A nanobody against a TIGR01244 family phosphatase

The starting design is a nanobody (VHH) of 126 residues, set against a TIGR01244 family phosphatase from Gammaproteobacteria. All structures and binding effects here are computed, not measured. Numbering runs sequentially along each chain rather than by an antibody scheme.

Target sequence: MSNKINIFKISNDYSVAEQIFPEDLTEIKAAGFLAVICNRPDHEEFSQPTADAIADKCKKLGILFYHIPVLNMPIEDESIIKQHLIVKKSDGPVLAYCRSGQRSTVIWHAGLGNKLQIFDK

Starting design: QVQLVESGGGLVQAGGSLRLSCAASGRTSSTEAYGWFRQAQGKEREFVATILLSDGSTYYTNSVKGRFTISRDDATNTVYLQMNSLKPEDTAIYYCAAFAAEPSPKRNYNEINVYWGQGTQVTVSS

Structure prediction before any mutation:
Amino acid sequence: MSNKINIFKISNDYSVAEQIFPEDLTEIKAAGFLAVICNRPDHEEFSQPTADAIADKCKKLGILFYHIPVLNMPIEDESIIKQHLIVKKSDGPVLAYCRSGQRSTVIWHAGLGNKLQIFDK
Amino acid sequence: QVQLVESGGGLVQAGGSLRLSCAASGRTSSTEAYGWFRQAQGKEREFVATILLSDGSTYYTNSVKGRFTISRDDATNTVYLQMNSLKPEDTAIYYCAAFAAEPSPKRNYNEINVYWGQGTQVTVSS
Repeated sequence: MSNKINIFKISNDYSVAEQIFPEDLTEIKAAGFLAVICNRPDHEEFSQPTADAIADKCKKLGILFYHIPVLNMPIEDESIIKQHLIVKKSDGPVLAYCRSGQRSTVIWHAGLGNKLQIFDK
Repeated sequence: QVQLVESGGGLVQAGGSLRLSCAASGRTSSTEAYGWFRQAQGKEREFVATILLSDGSTYYTNSVKGRFTISRDDATNTVYLQMNSLKPEDTAIYYCAAFAAEPSPKRNYNEINVYWGQGTQVTVSS
């Protein structure tokens, strides 16, 4: 409540942030996000909330939650597809987070534009 | 609980064509996309093509540059990969995949589960 999270908007449908905490989710809901994607594996840092802890708060607030951990570069094709599916099916904006937001940014940009040929050039 | 059965693989000369089929059955109502992946000997499985059920959008890996076409027949719940102008480097086991949004049995959130077929071998001779 007292601390403002830094949300970086990439498009009308997709924004990224650094590590969020359960207490941030009330503000995230109020900002209109319908879904949250955690791109961070559990237990990267001992003080890190688990994906389950974030998911519990999302459930209470009616925010959909997905866990698509990105362990290493290059990002697996399956994960890229999953990330894009969630954004495409959402009826409102999606927030993705990892430690710094970088993996959540890269998975979005690595996806359909960089690794996948668009059907109609 | 999606089951996928591929067919249509085989041996073909370079420049030839094959059509792969993937029959999907079981609980398909949660499926959001179908895709084709391939794995050449000694390599990681790589993405080939996907079709999104929401709007019918299709996406392809760069190396199949307008040679391959993914399509789907709603009536038969069958996904196809038409492969034209085949090259020896297209030699691989081809896998059908289904991406399904399902509640997790162990977690407080939904998962995108990936279901795989058994694969069908495509061999392109020079």

The binder lies across a target helix. Its framework residues F37 and F47, with F99 and I112 of CDR3, cover a patch that includes the target's I81, K82, L85 and I86. Binder E32 in CDR1 and D55 in CDR2 pair with the target's K89 and K88. CDR3 also reaches the target's strand at F65 to H67 and a second helix at D52 to D56. All edits below are to the binder.

It seems that the L52D and R107S variant is predicted to bind more strongly than the starting design, so it becomes the running best. In CDR2, L52 rests against the target's L85 and K88, whereas aspartate forms salt bridges with K88 and K89. In CDR3, serine gives up the arginine's salt bridge to target D52. An acid suits the lysine pair, but the two edits cannot be credited separately.

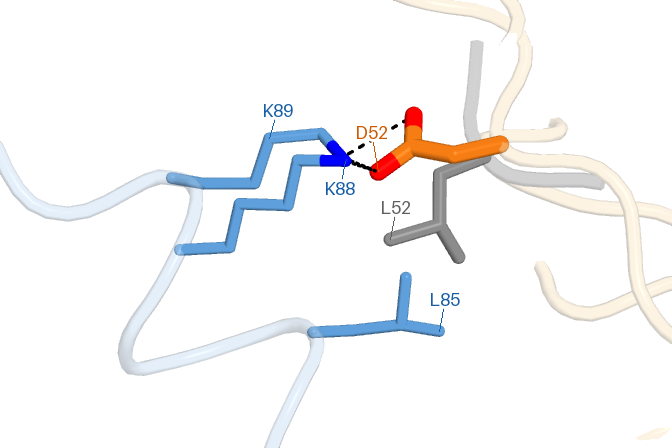
L52D beside target L85, K88 and K89, with the old side chain gray, the new one orange and target residues blue. Only one of the repeated predictions is pictured each time, with dashes for its possible hydrogen bonds; a bond that most other predictions lack is treated as absent in the text.

Against the target, the D52N variant is predicted to perform on par with the running best, which stays. Asparagine loses the salt bridges but still lies against target K88. A neutral side chain of similar shape apparently serves here.

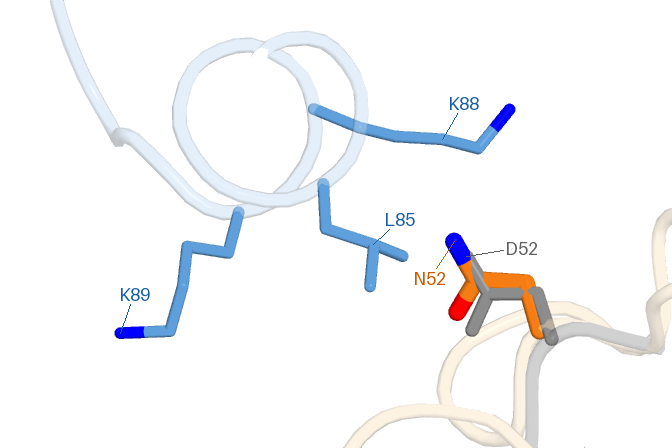
D52N with target L85, K88 and K89.

Introducing L53S raises the predicted affinity, and the edit is kept. Neither side chain at this CDR2 position makes a lasting target contact. Binder E32 gains a backbone hydrogen bond to target K89, while binder D52 loses its close fit against K88. The benefit may be indirect, through how the loops settle.

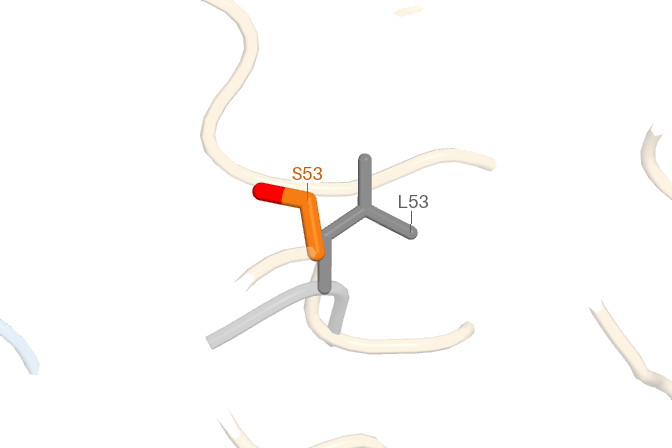
L53S, with no target residue near enough to be drawn.

The F99R variant is expected to bind far less strongly than the running best and is dropped. Phenylalanine sits against the target's I81, K82 and L85, but with arginine the model cannot place the binder reliably. A positive charge probably fits poorly on a greasy patch beside a lysine.

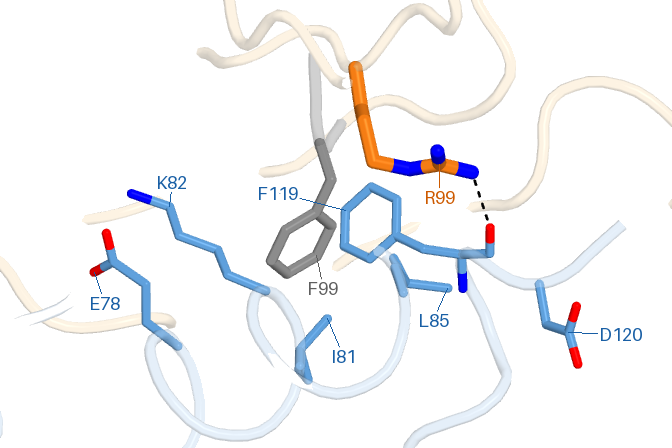
F99R with target residues including E78, I81, K82 and L85.

The S107Y variant performs about as well as the running best in the prediction and is not adopted. Serine only grazes target D52, and tyrosine leans against it, but the added contact brings no clear benefit.

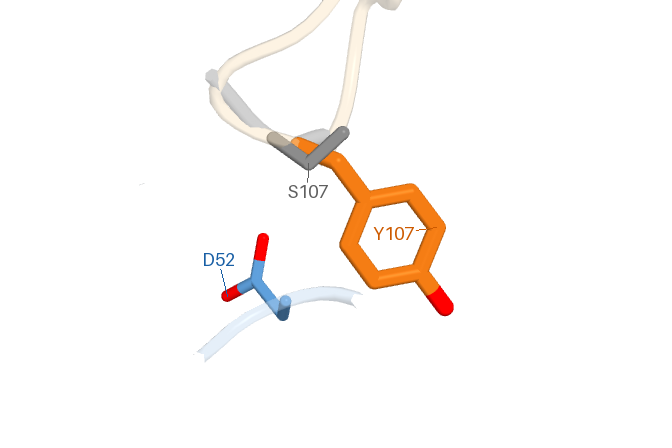
S107Y with target D52.

Introducing D52S lowers the predicted affinity, so the aspartate stays. Serine loses the salt bridges to target K88 and K89 and hardly reaches K88. Binder E32 and S54 also lose their polar links to K89. Since asparagine is tolerated, the trouble may be serine's short reach and the disturbed neighbors, more than charge alone.

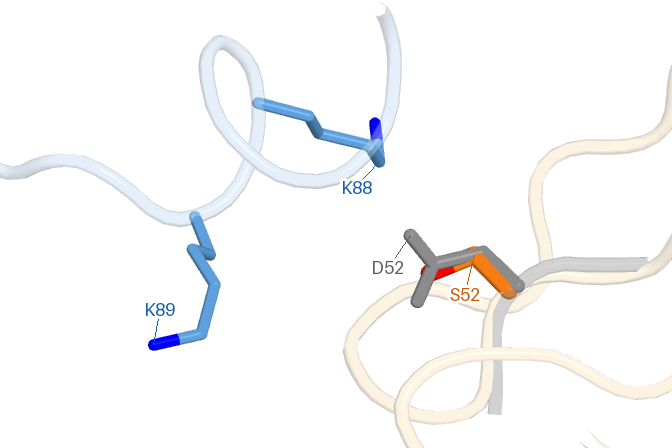
D52S with target K88 and K89.

The F99V and S107H variant seems to bind far less strongly in the model and is set aside. Of the phenylalanine's target partners, valine keeps only L85, while histidine gains a hydrogen bond to target D52. The binder shifts, and its F47 comes away from target D77 and I81. Position 107 accepts tyrosine, so the smaller side chain at 99 is the likelier cause.

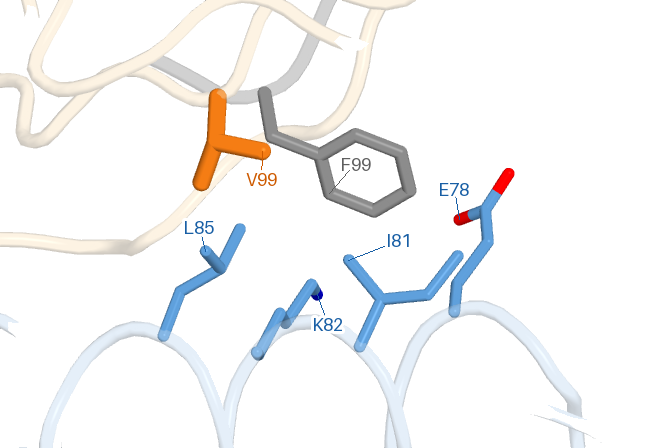
F99V with target E78, I81, K82 and L85.

Against the target, the Y59R and F99L variant is predicted to perform worse than the running best, which stands. In CDR2, tyrosine only brushes target K88, and arginine instead hydrogen bonds to the backbone of target G111. Leucine retains only L85, and binder F37 and T50 lose touch with target I81. Binder E46 also comes near the like-charged target D77. Poorer cover of I81 is a plausible cause, though neither edit is tested alone.

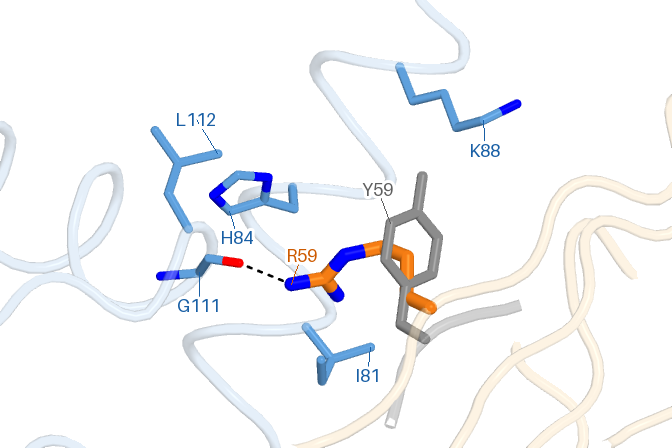
Y59R with target residues including K88, G111 and L112.

Introducing S107F leaves the predicted affinity about the same, and serine is retained. Like tyrosine, phenylalanine rests against target D52. Binder T61 and N108 gain hydrogen bonds while binder S57 loses its bond to target K88, with no evident net effect.

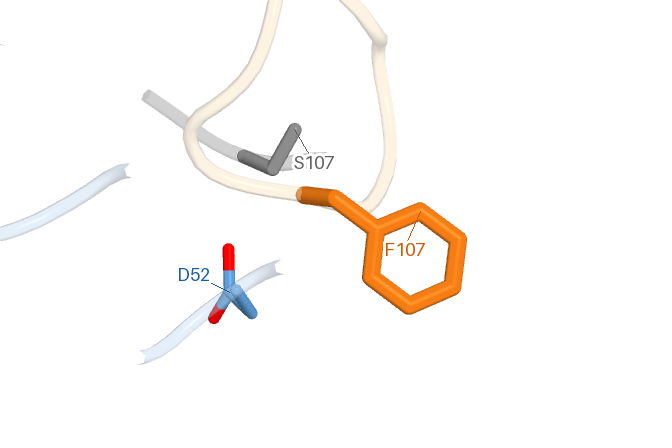
S107F with target D52.

The S107R and V114Y variant is predicted to bind far less strongly than the running best and is discarded. The restored arginine only skims target D52, without its original salt bridge. In CDR3, valine has marginal contact with target K82, whereas tyrosine presses against both E78 and K82. Binder N62 loses a hydrogen bond to target Q117, and binder N108 leaves target K59. These changes do not clearly explain so large a drop or assign it to either edit.

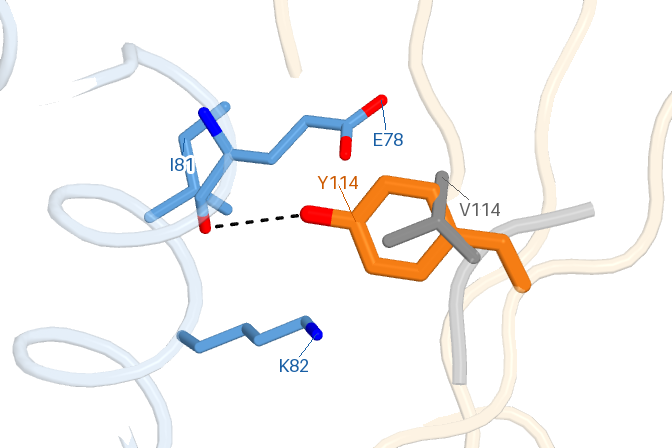
V114Y with target E78, I81 and K82.

The F99Y variant performs far worse in the prediction, so phenylalanine remains. Tyrosine touches the same target residues, I81, K82 and L85, and the contacts do not explain the loss. The extra hydroxyl may crowd the site or be buried without a partner.

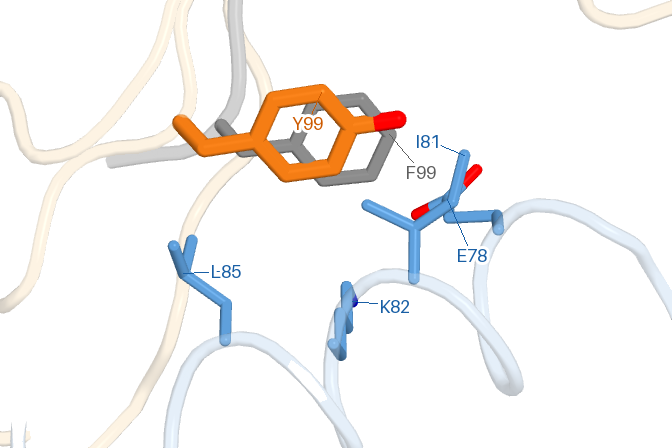
F99Y with target E78, I81, K82 and L85.

Introducing S54G and N110H keeps the predicted affinity roughly level, and neither is adopted. Glycine in CDR2 gives up the serine's hydrogen bond to target K89. Histidine in CDR3 keeps the asparagine's contact with target Y66 and adds L64. The backbone hydrogen bond to target F65 survives, as it needs no particular side chain. The edits may each be mild or may offset one another.

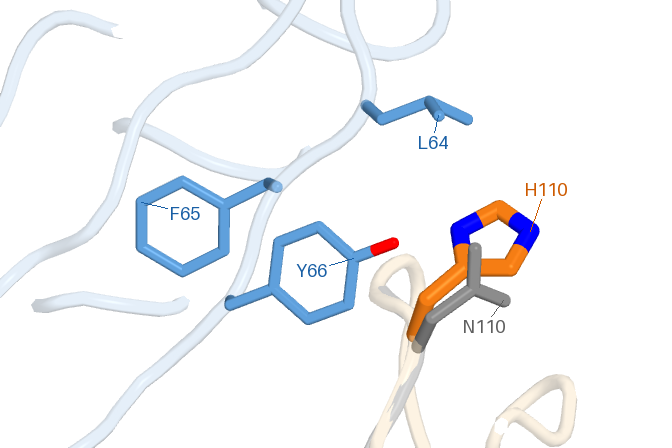
N110H with target L64, F65 and Y66.

It seems from the model that the E32T variant binds less strongly than the running best, so it is dropped. Threonine still touches target K89 but loses the glutamate's salt bridge and backbone hydrogen bond. A long acidic side chain appears better suited to this lysine.

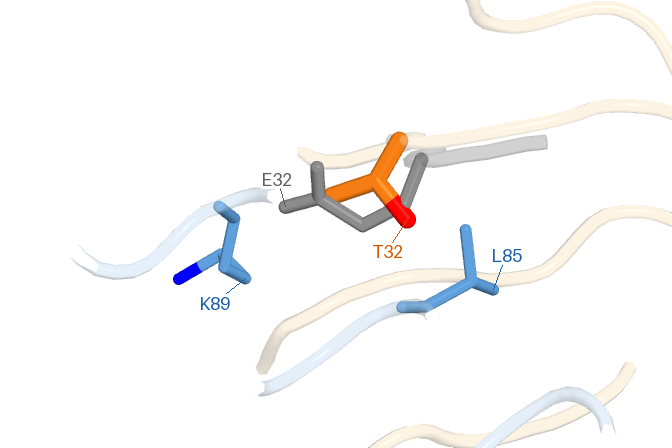
E32T with target L85 and K89.

Against the target, the S54K and S57Y variant is expected to perform worse, and both serines stay. These CDR2 serines hydrogen bond to target K89 and K88, respectively. Lysine scarcely reaches K89, and tyrosine lies along K88 without the bond. Lost hydrogen bonds and a positive charge near the target's lysines could both contribute.

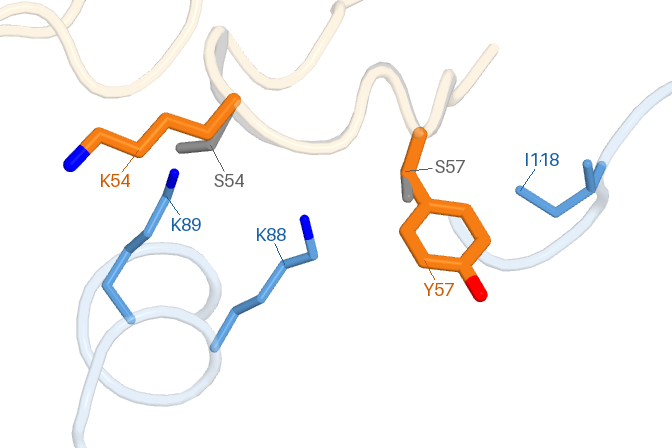
S57Y and S54K with target K88, K89 and I118.

Introducing S54F and I112H sharply lowers the predicted affinity, and the pair is rejected. Phenylalanine loses the serine's hydrogen bond to target K89, and binder E32 loses its polar links to that lysine. Histidine still contacts target K82 and I86 but lacks the isoleucine's backbone hydrogen bond to K82. Either edit could be responsible.

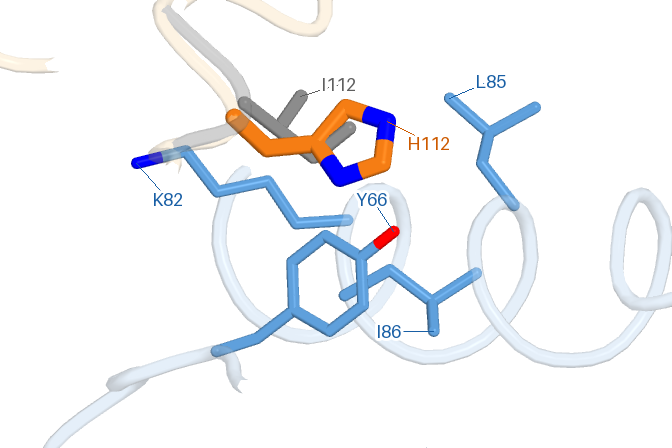
I112H with target Y66, K82, L85 and I86.

The Y109R variant is predicted to bind more strongly and becomes the running best. In CDR3, tyrosine lies against the target's D52, A55, F65 and H67. Arginine keeps the F65 contact and forms a salt bridge with target D52, while binder N110 gains contact with target L64. Matching the acid's charge seems worth more here than the ring's broader coverage.

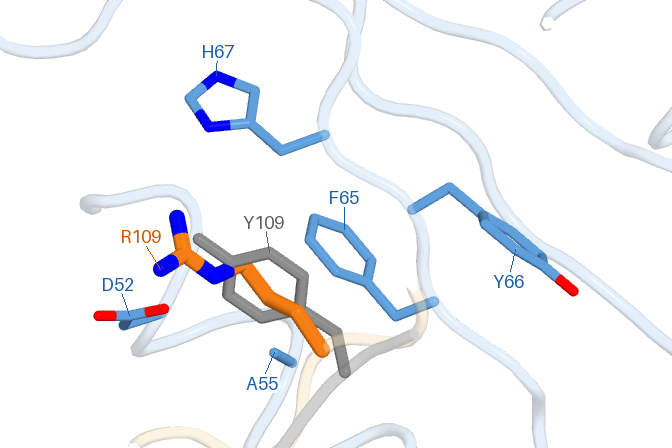
Y109R with target D52, A55, F65, Y66 and H67.

The D52Q and I112P variant performs far worse in the prediction and is not kept. No dependable bound arrangement emerges, so its contacts are unknown. Glutamine removes the charge that pairs with target K88 and K89. Proline replaces an isoleucine that meets target Y66, K82 and I86, and it cannot donate a backbone hydrogen bond. Distortion of CDR3 is plausible, but the edits are not separated.

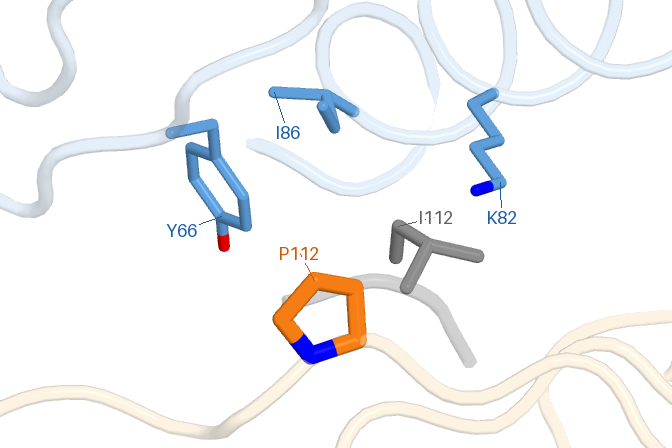
I112P with target Y66, K82 and I86, the variant laid onto the earlier design's pose.

Introducing Y59F leaves the predicted affinity about unchanged, and tyrosine is retained. The ring's contact moves from target I118 to K115 and L116 in the same loop, which suggests that the hydroxyl matters little.

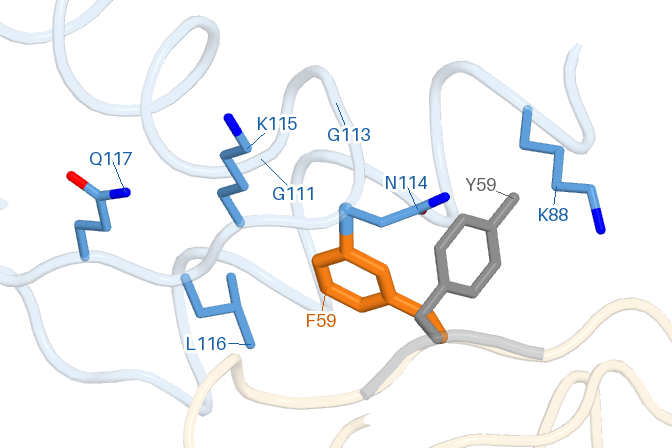
Y59F with target residues including K88, K115, L116 and Q117.

The best design overall carries L52D, L53S, R107S and Y109R. It is predicted to bind far better than the starting design, with a confidently modelled interface.

Final design: QVQLVESGGGLVQAGGSLRLSCAASGRTSSTEAYGWFRQAQGKEREFVATIDSSDGSTYYTNSVKGRFTISRDDATNTVYLQMNSLKPEDTAIYYCAAFAAEPSPKSNRNEINVYWGQGTQVTVSS

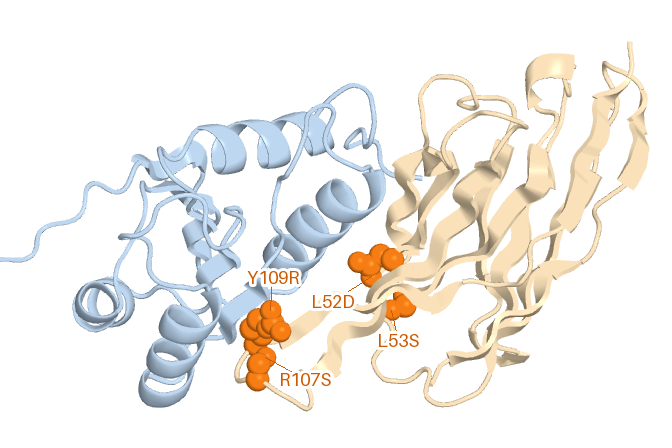
The whole final complex, with the target pale blue, the binder pale orange and the side chains that differ from the start as orange spheres.

The predictions favor a hydrophobic core flanked by matched charges. Binder F99 covers the target's I81, K82 and L85, supported at I81 by binder F37, F47 and T50. Every variant that replaces F99 fares worse, even with tyrosine. Isoleucine at 112 is also worth keeping for its fit against target Y66, K82 and I86, although its replacements appear only in paired edits.

Around the target's K88 and K89, the predictions favor acidic and small polar binder residues: E32, D52, S54, D55 and S57. Asparagine is tolerated at 52, and serine is preferred to leucine at 53. At the other edge, target D52 is best met by arginine at 109, while binder N110 bonds to the target's strand through its backbone. Position 107 accepts serine, tyrosine or phenylalanine, and 59 accepts either of those rings. The edits to avoid are changes at 99, serine at 52 and threonine at 32. On the weaker evidence of paired edits, the predictions also disfavor bulky or positive side chains facing the lysine pair, histidine or proline at 112, and tyrosine at 114 together with arginine at 107.